The starting design was an antibody Fv directed at the bacterial thiamine biosynthesis protein ThiS.

Target sequence: MQNAIKIHVNGEARTCRSGATVSDLLTELDIKTERVAVELNLEILDRAALGQRQIKDGDRVEIMSFIGGGSF

Starting design: VH: EVQLQQSGPELVKPGASVKISCKASGYIFRYNETHWVKQSHGKSLEWVGYTFPFLGESGYNQKFKSKATLTLDNSSRTAYMELRSLTSEDSAVYYCVRIDKYWKDDGLFYWGQGTTLTVSS VL: DIKMTQSPSSMYASLGERVTITCKASQGVGNYLSWFQQKPGKSPKTLIYRTSNLKDGVPSRFSGSGSGQDYSLTISSLEYEDMGIYYCLQHDDVPLTFGAGTKLELK

Structure prediction before any mutation:
Amino acid sequence: MQNAIKIHVNGEARTCRSGATVSDLLTELDIKTERVAVELNLEILDRAALGQRQIKDGDRVEIMSFIGGGSF
Amino acid sequence: EVQLQQSGPELVKPGASVKISCKASGYIFRYNETHWVKQSHGKSLEWVGYTFPFLGESGYNQKFKSKATLTLDNSSRTAYMELRSLTSEDSAVYYCVRIDKYWKDDGLFYWGQGTTLTVSS
Amino acid sequence: DIKMTQSPSSMYASLGERVTITCKASQGVGNYLSWFQQKPGKSPKTLIYRTSNLKDGVPSRFSGSGSGQDYSLTISSLEYEDMGIYYCLQHDDVPLTFGAGTKLELK
């Protein structure tokens, strides 16, 4: 059994496994990375960083969608 | 509960400019888009453009690109639309609209009460 | 620009009737279609977002359906408070575009 950590996603409490990346969280939520922007502890993450940034206990993750899939 | 409070009605002369405000409350302004919509006298609704503080983005309907300037002030949680070089064709009710961008609520719309603009010589 | 063709432009209906209003988009809008109600002198009020999601506080007699280019709003049993003008909006692509509206009046 992996250790679970507690985080907040869009203001709601959630658990995830210790060592999970932001990309792992998005996959668990069934979210395509090209459809969202992510802020971790008030830092907006580049898309390339999502697979490298590990989530830590107490982290606050905000996940925002684009209008209609919409880049400019 | 009121989430978007717009500035009051405006009566202005042709050629002037006007700045309409939209004060947000009861939600996290940074995580929401603010859109602007024009409703001409008994006509359908026209989208003007939007701002999104989270990404520092804005976009305009091409029809309004030379007419409108959309700005915001995060500290006061207020969005602004400036309309310039006013003509009688600009007379309308203008709405600000909050669109929630939190992933689960994507596309949920909340409307301000509207601001009536009358351009009269 | 995506053109939204809304039908009918107006209608009369009796209390308790089932009412259906349609919107057709000039191209597929990927279920990014929402419905609003506007009462005289008031701002629009959201009923349905993204095709079929009922906004909290909206009566369950309202429902939305559709896909691709073709979308519908249904009121299962008309009530007096449902009088007003109904609009659809596609929000799949900029510029966002509205239907011309459907005026619903009591018979």

Numbering is sequential along each chain; binder residues are marked heavy or light, and all others belong to the target. Heavy CDR-H3 paired with a target strand through backbone hydrogen bonds to Ile63 and Ser65, with heavy Trp103 against Leu29 and Ile31 and heavy Tyr102 hydrogen-bonded to Glu62. Heavy Arg30 and Tyr31 engaged Glu39, while heavy Phe54 covered Ala37, Ile44 and Met64. Nothing was assayed, so all structures and effects on binding are model predictions.

Trial 1 mutated heavy phenylalanine 52 to tryptophan, heavy tyrosine 102 to tryptophan and light tyrosine 32 to phenylalanine. Predicted affinity showed no real departure from the running best, the starting design, which was retained. Heavy Trp52 gained contact with Met64 and Phe66, possibly offsetting the Glu62 hydrogen bond lost at heavy 102. Light Phe32 gave up a marginal contact with Arg35.

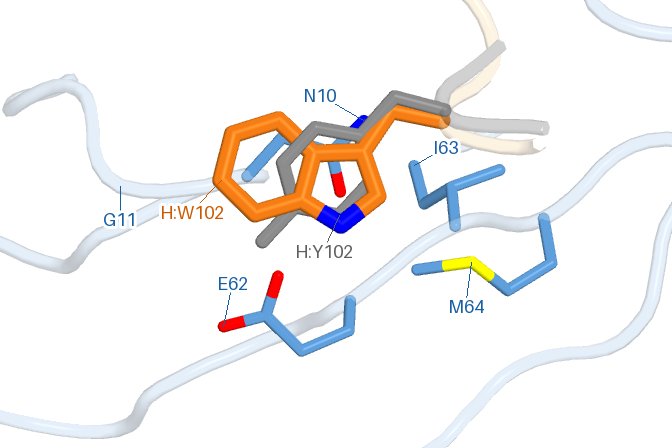
Heavy tyrosine 102 to tryptophan near Asn10, Glu62 and Met64, with the old side chain gray, the new orange and target residues blue. These views use one predicted model apiece and draw its polar contacts as dashes; the text follows the consensus of the predictions, so the two can differ.

In trial 2, given heavy tyrosine 31 to tryptophan and heavy phenylalanine 54 to tyrosine, predicted binding dropped. Both original rings had lain against Glu39 and Met64, where larger ones may fit poorly, but the variant could not be placed reliably enough to tell.

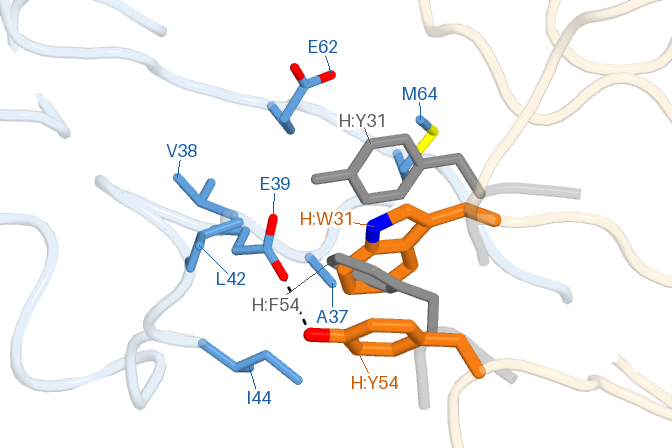
Heavy phenylalanine 54 to tyrosine and tyrosine 31 to tryptophan around Glu39, Ile44 and Met64.

Trial 3 combined heavy arginine 30 to threonine, tyrosine 31 to isoleucine and tyrosine 102 to phenylalanine with light leucine 96 to alanine, a set predicted to be harmful. The pose was again uncertain. Removing the charge and hydroxyls that had bonded to Glu39 and Glu62 was a plausible cause.

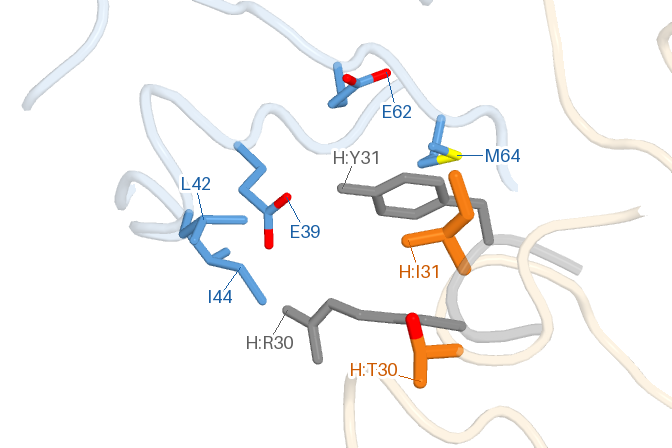
Heavy tyrosine 31 to isoleucine and arginine 30 to threonine, overlaid on the earlier pose near Glu39 and Glu62.

When trial 4 introduced heavy asparagine 32 to histidine, lysine 101 to asparagine and aspartate 106 to proline, the computed verdict was a large improvement, and this became the running best. Heavy Asn101 kept the backbone pairing with Ser65 and added a side-chain hydrogen bond to its backbone. Heavy Pro106 traded a hydrogen bond to Ser65 for nonpolar contact with Ile67. Both may have seated the loop better; heavy 32 stayed off the target.

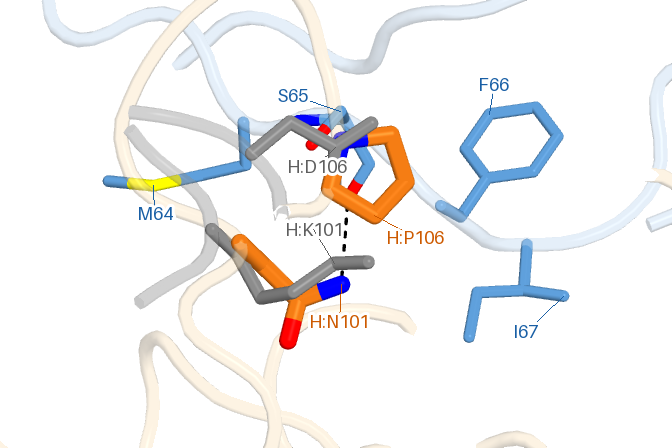
Heavy lysine 101 to asparagine and aspartate 106 to proline beside Ser65 and Ile67.

With the binder carrying heavy phenylalanine 54 to glutamate and proline 106 to valine in trial 5, expected affinity fell sharply. Heavy Glu54 lost contact with Ala37 and brought a negative charge close to Glu39, probably causing repulsion. Heavy Val106 no longer reached Ile67.

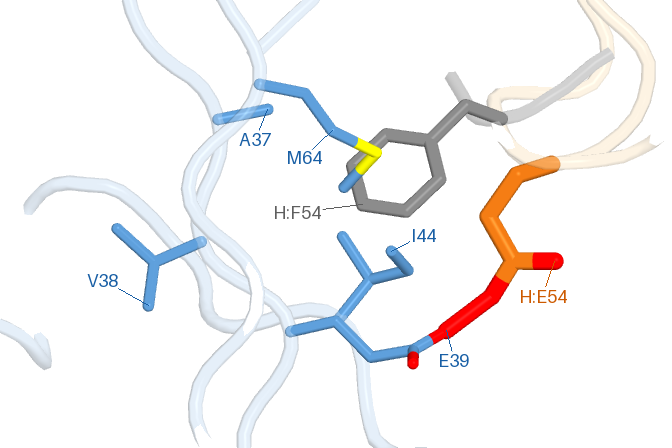
Heavy phenylalanine 54 to glutamate near Glu39, Ile44 and Met64.

Trial 6 mutated heavy tyrosine 102 to leucine and tryptophan 103 to tyrosine. Predicted affinity showed a large decline from the running best. Heavy Leu102 retained only Met64, losing the hydrogen bonds to Asn10 and Glu62, and heavy 103 lost its backbone pairing with Ile63 and Ser65. A new salt bridge from heavy Lys104 to Glu12 apparently could not compensate.

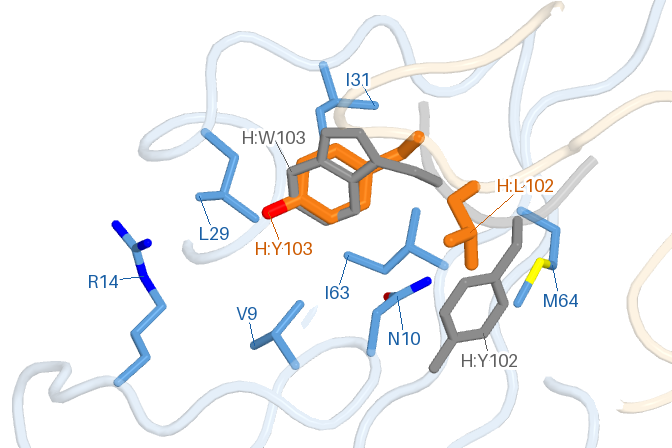
Heavy tryptophan 103 to tyrosine and tyrosine 102 to leucine near Asn10, Ile31, Ile63 and Met64.

In trial 7, given heavy phenylalanine 54 to valine, glutamate 57 to leucine, isoleucine 99 to asparagine and tryptophan 103 to tyrosine, predicted binding rose, giving a new running best. Heavy Leu57 turned a slight contact with Phe72 into hydrophobic packing. Heavy Val54 kept Ile44 and Met64 while withdrawing from Ala37 and Glu39, and heavy Asn99 let go of Ile67. Heavy Tyr103 reached Leu29 and this time stayed paired with Ile63, suggesting that tyrosine alone had not caused the preceding decline.

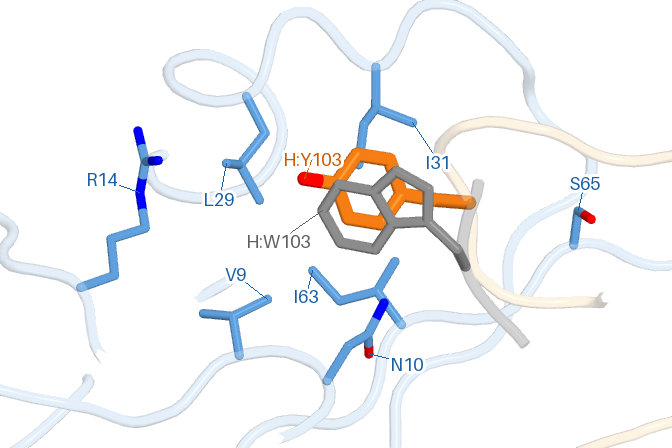
Heavy tryptophan 103 to tyrosine among Asn10, Leu29, Ile31 and Ile63.

Trial 8 combined heavy tyrosine 31 to arginine, tyrosine 102 to aspartate and tyrosine 103 to phenylalanine with light aspartate 92 to glycine, and was predicted to be harmful to binding. Heavy Arg31 formed salt bridges with Glu39 and Glu62, but losses elsewhere may have outweighed them. Heavy Asp102 kept only Asn10, heavy Phe103 left Leu29, and light 92 lost its salt bridge to Arg35 and backbone bonds to Arg35 and Gly68.

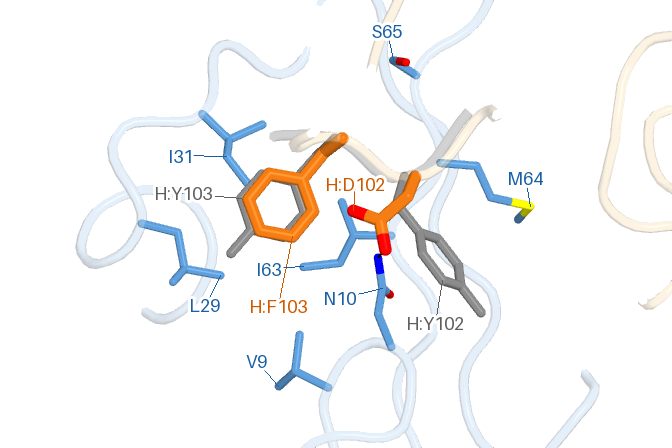
Heavy tyrosine 103 to phenylalanine and tyrosine 102 to aspartate near Asn10, Leu29 and Ile63.

When trial 9 introduced heavy valine 54 to phenylalanine, asparagine 101 to histidine and proline 106 to leucine, the computed verdict was severe impairment. Heavy Phe54 exchanged Ile44 for Glu39, heavy His101 gained Phe66 but kept only part of the bonding to Ser65, and heavy Leu106 rested against Ser65. Heavy Phe52 and Leu57 lost their hydrophobic contacts, suggesting that the added bulk displaced CDR-H2.

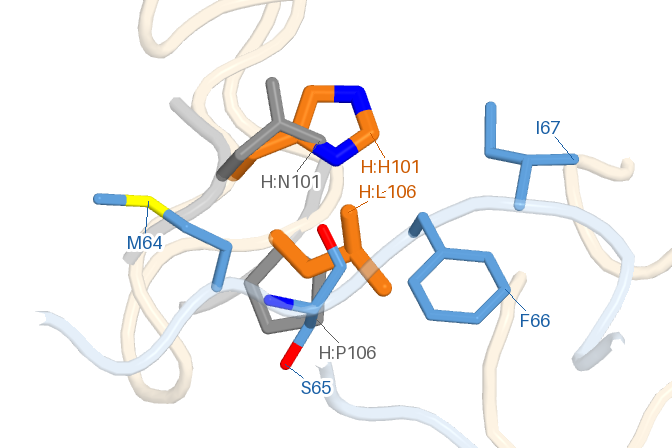
Heavy asparagine 101 to histidine and proline 106 to leucine beside Ser65 and Phe66.

With heavy phenylalanine 52 to tyrosine, heavy leucine 55 to isoleucine and light leucine 96 to threonine in trial 10, expected affinity fell. Heavy Tyr52 exchanged Met64 contact for a hydrogen bond to the Ser65 backbone, and light Thr96 still met Ile67. Heavy Ile55 moved from Ala37 and Ile44 to Phe72, which heavy Leu57 lost, probably reducing hydrophobic coverage overall.

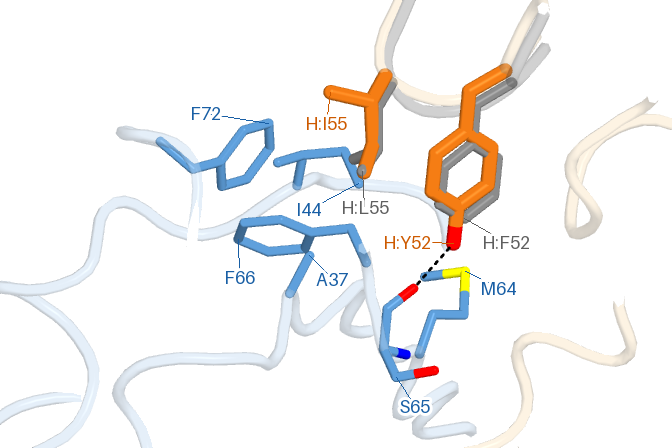
Heavy phenylalanine 52 to tyrosine and leucine 55 to isoleucine near Ile44, Ser65, Phe66 and Phe72.

Trial 11 mutated heavy tyrosine 31 to arginine, glutamate 33 to isoleucine, histidine 35 to glutamine and leucine 55 to isoleucine. Predicted affinity showed a steep decline. Heavy Arg31 again bridged Glu39 and Glu62, heavy Ile33 added Phe66, and heavy Gln35 settled against Ile67. However, heavy Ile55 left Ala37 and Ile44, and CDR-H3 lost hydrogen bonds to Glu62, Ile63 and Ser65, which likely mattered more.

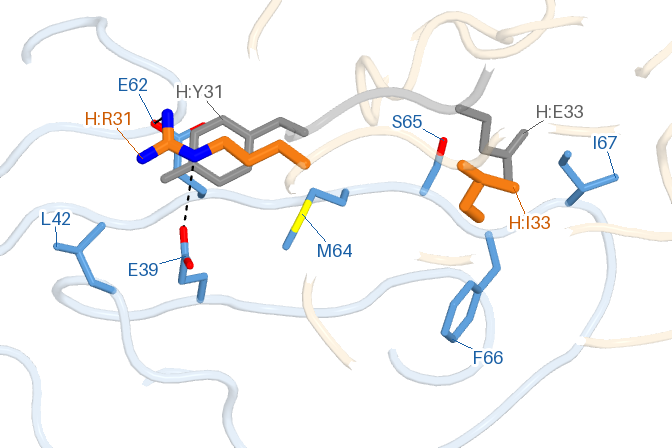
Heavy tyrosine 31 to arginine and glutamate 33 to isoleucine near Glu39, Glu62, Phe66 and Ile67.

In trial 12, given heavy leucine 55 to isoleucine, heavy tyrosine 102 to phenylalanine and light leucine 96 to arginine, predicted binding dropped markedly. Heavy Phe102 kept Asn10 and Met64 but lacked the hydroxyl for Glu62, and heavy Ile55 shifted from Ala37 and Ile44 to Phe66 and Phe72. Light Arg96 bonded to the Ile67 backbone, though its charge may have been costly beside that nonpolar residue.

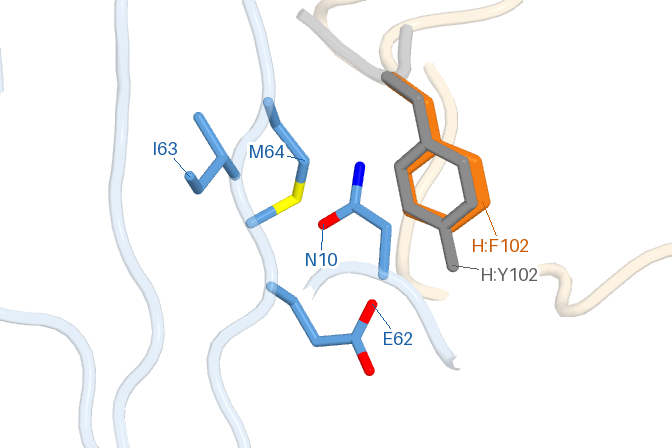
Heavy tyrosine 102 to phenylalanine near Asn10, Glu62 and Met64.

Trial 13 paired heavy glutamate 33 to aspartate with heavy proline 106 to phenylalanine, which was predicted to be beneficial and became the running best. Where proline had by now only grazed Ser65, the ring lay across Ser65, Phe66 and Ile67. This coverage plausibly outweighed the retreat of heavy Asp33 from Ile67 and a hydrogen bond lost between heavy Asn101 and Ser65.

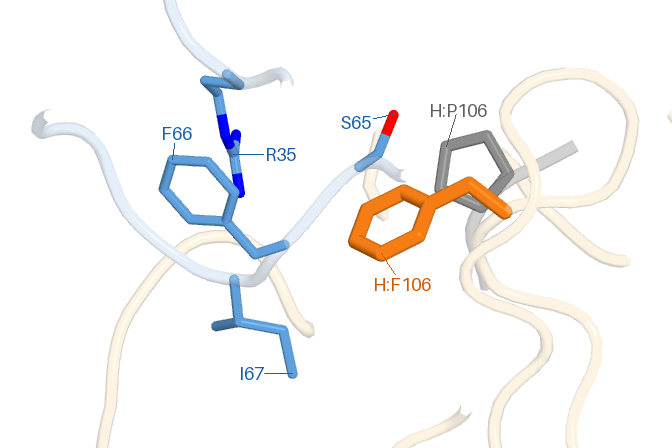
Heavy proline 106 to phenylalanine beside Ser65, Phe66 and Ile67.

When trial 14 introduced heavy tyrosine 31 to lysine, heavy tyrosine 102 to arginine and light threonine 51 to alanine, the computed verdict was impairment. Heavy Lys31 formed a salt bridge with Glu39, but both heavy positions lost Glu62 and Met64, suggesting that positive charge was a poor substitute for the rings. Light 51 remained outside the interface.

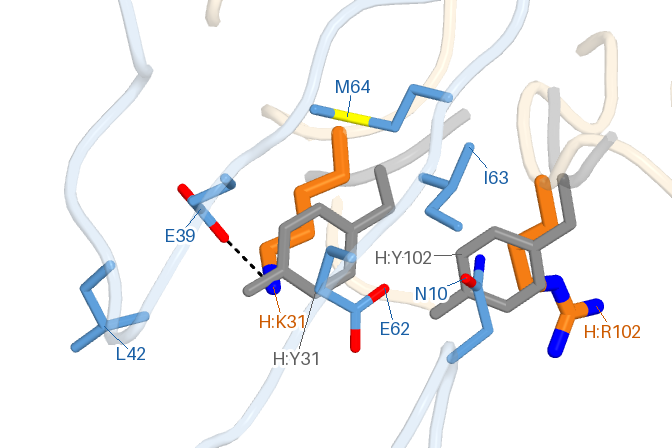
Heavy tyrosine 31 to lysine and tyrosine 102 to arginine near Glu39, Glu62 and Met64.

With heavy arginine 30 to proline, heavy leucine 55 to glutamate and light valine 94 to glutamine in trial 15, expected affinity fell steeply. Heavy Pro30 lost the Glu39 salt bridge, and charged heavy Glu55 abandoned the nonpolar Ala37, Ile44 and Phe72. Closer contact between light Gln94 and Ile67 seemingly recovered little.

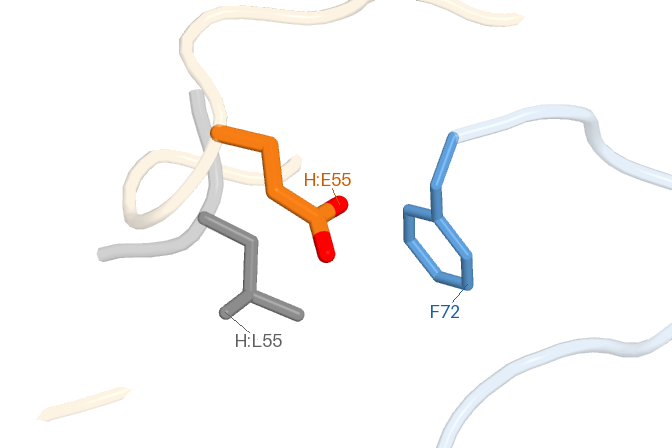
Heavy leucine 55 to glutamate near Phe72, with the earlier binder overlaid on the new pose.

The best design overall came from trial 13 and also carried the mutations of trials 4 and 7. It had a confidently modelled interface and was predicted to bind far better than the start.

Final design: VH: EVQLQQSGPELVKPGASVKISCKASGYIFRYHDTHWVKQSHGKSLEWVGYTFPVLGLSGYNQKFKSKATLTLDNSSRTAYMELRSLTSEDSAVYYCVRNDNYYKDFGLFYWGQGTTLTVSS VL: DIKMTQSPSSMYASLGERVTITCKASQGVGNYLSWFQQKPGKSPKTLIYRTSNLKDGVPSRFSGSGSGQDYSLTISSLEYEDMGIYYCLQHDDVPLTFGAGTKLELK

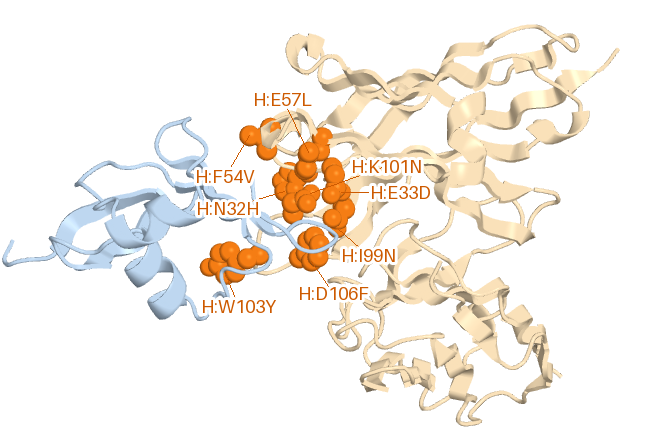
The final complex, with the target pale blue, the binder pale orange and side chains differing from the start as orange spheres.

Although no mutation was tested alone, the predictions favored a CDR-H3 that stayed paired with the Ile63 and Ser65 backbone. It carried asparagine at heavy 101, tyrosine at heavy 102 to cover Met64 and bond to Glu62, tyrosine or tryptophan at heavy 103 for Leu29 and Ile31, and phenylalanine at heavy 106 for Phe66 and Ile67. They also favored heavy Arg30 and Tyr31 at Glu39, light Asp92 at Arg35, and nonpolar residues at heavy 52, 54, 55 and 57 and light 96 over the target's hydrophobic surface. The predictions argued against glutamate at heavy 54 or 55, isoleucine at heavy 55, and trading heavy Tyr31 or Tyr102 for charged residues, even where new salt bridges formed.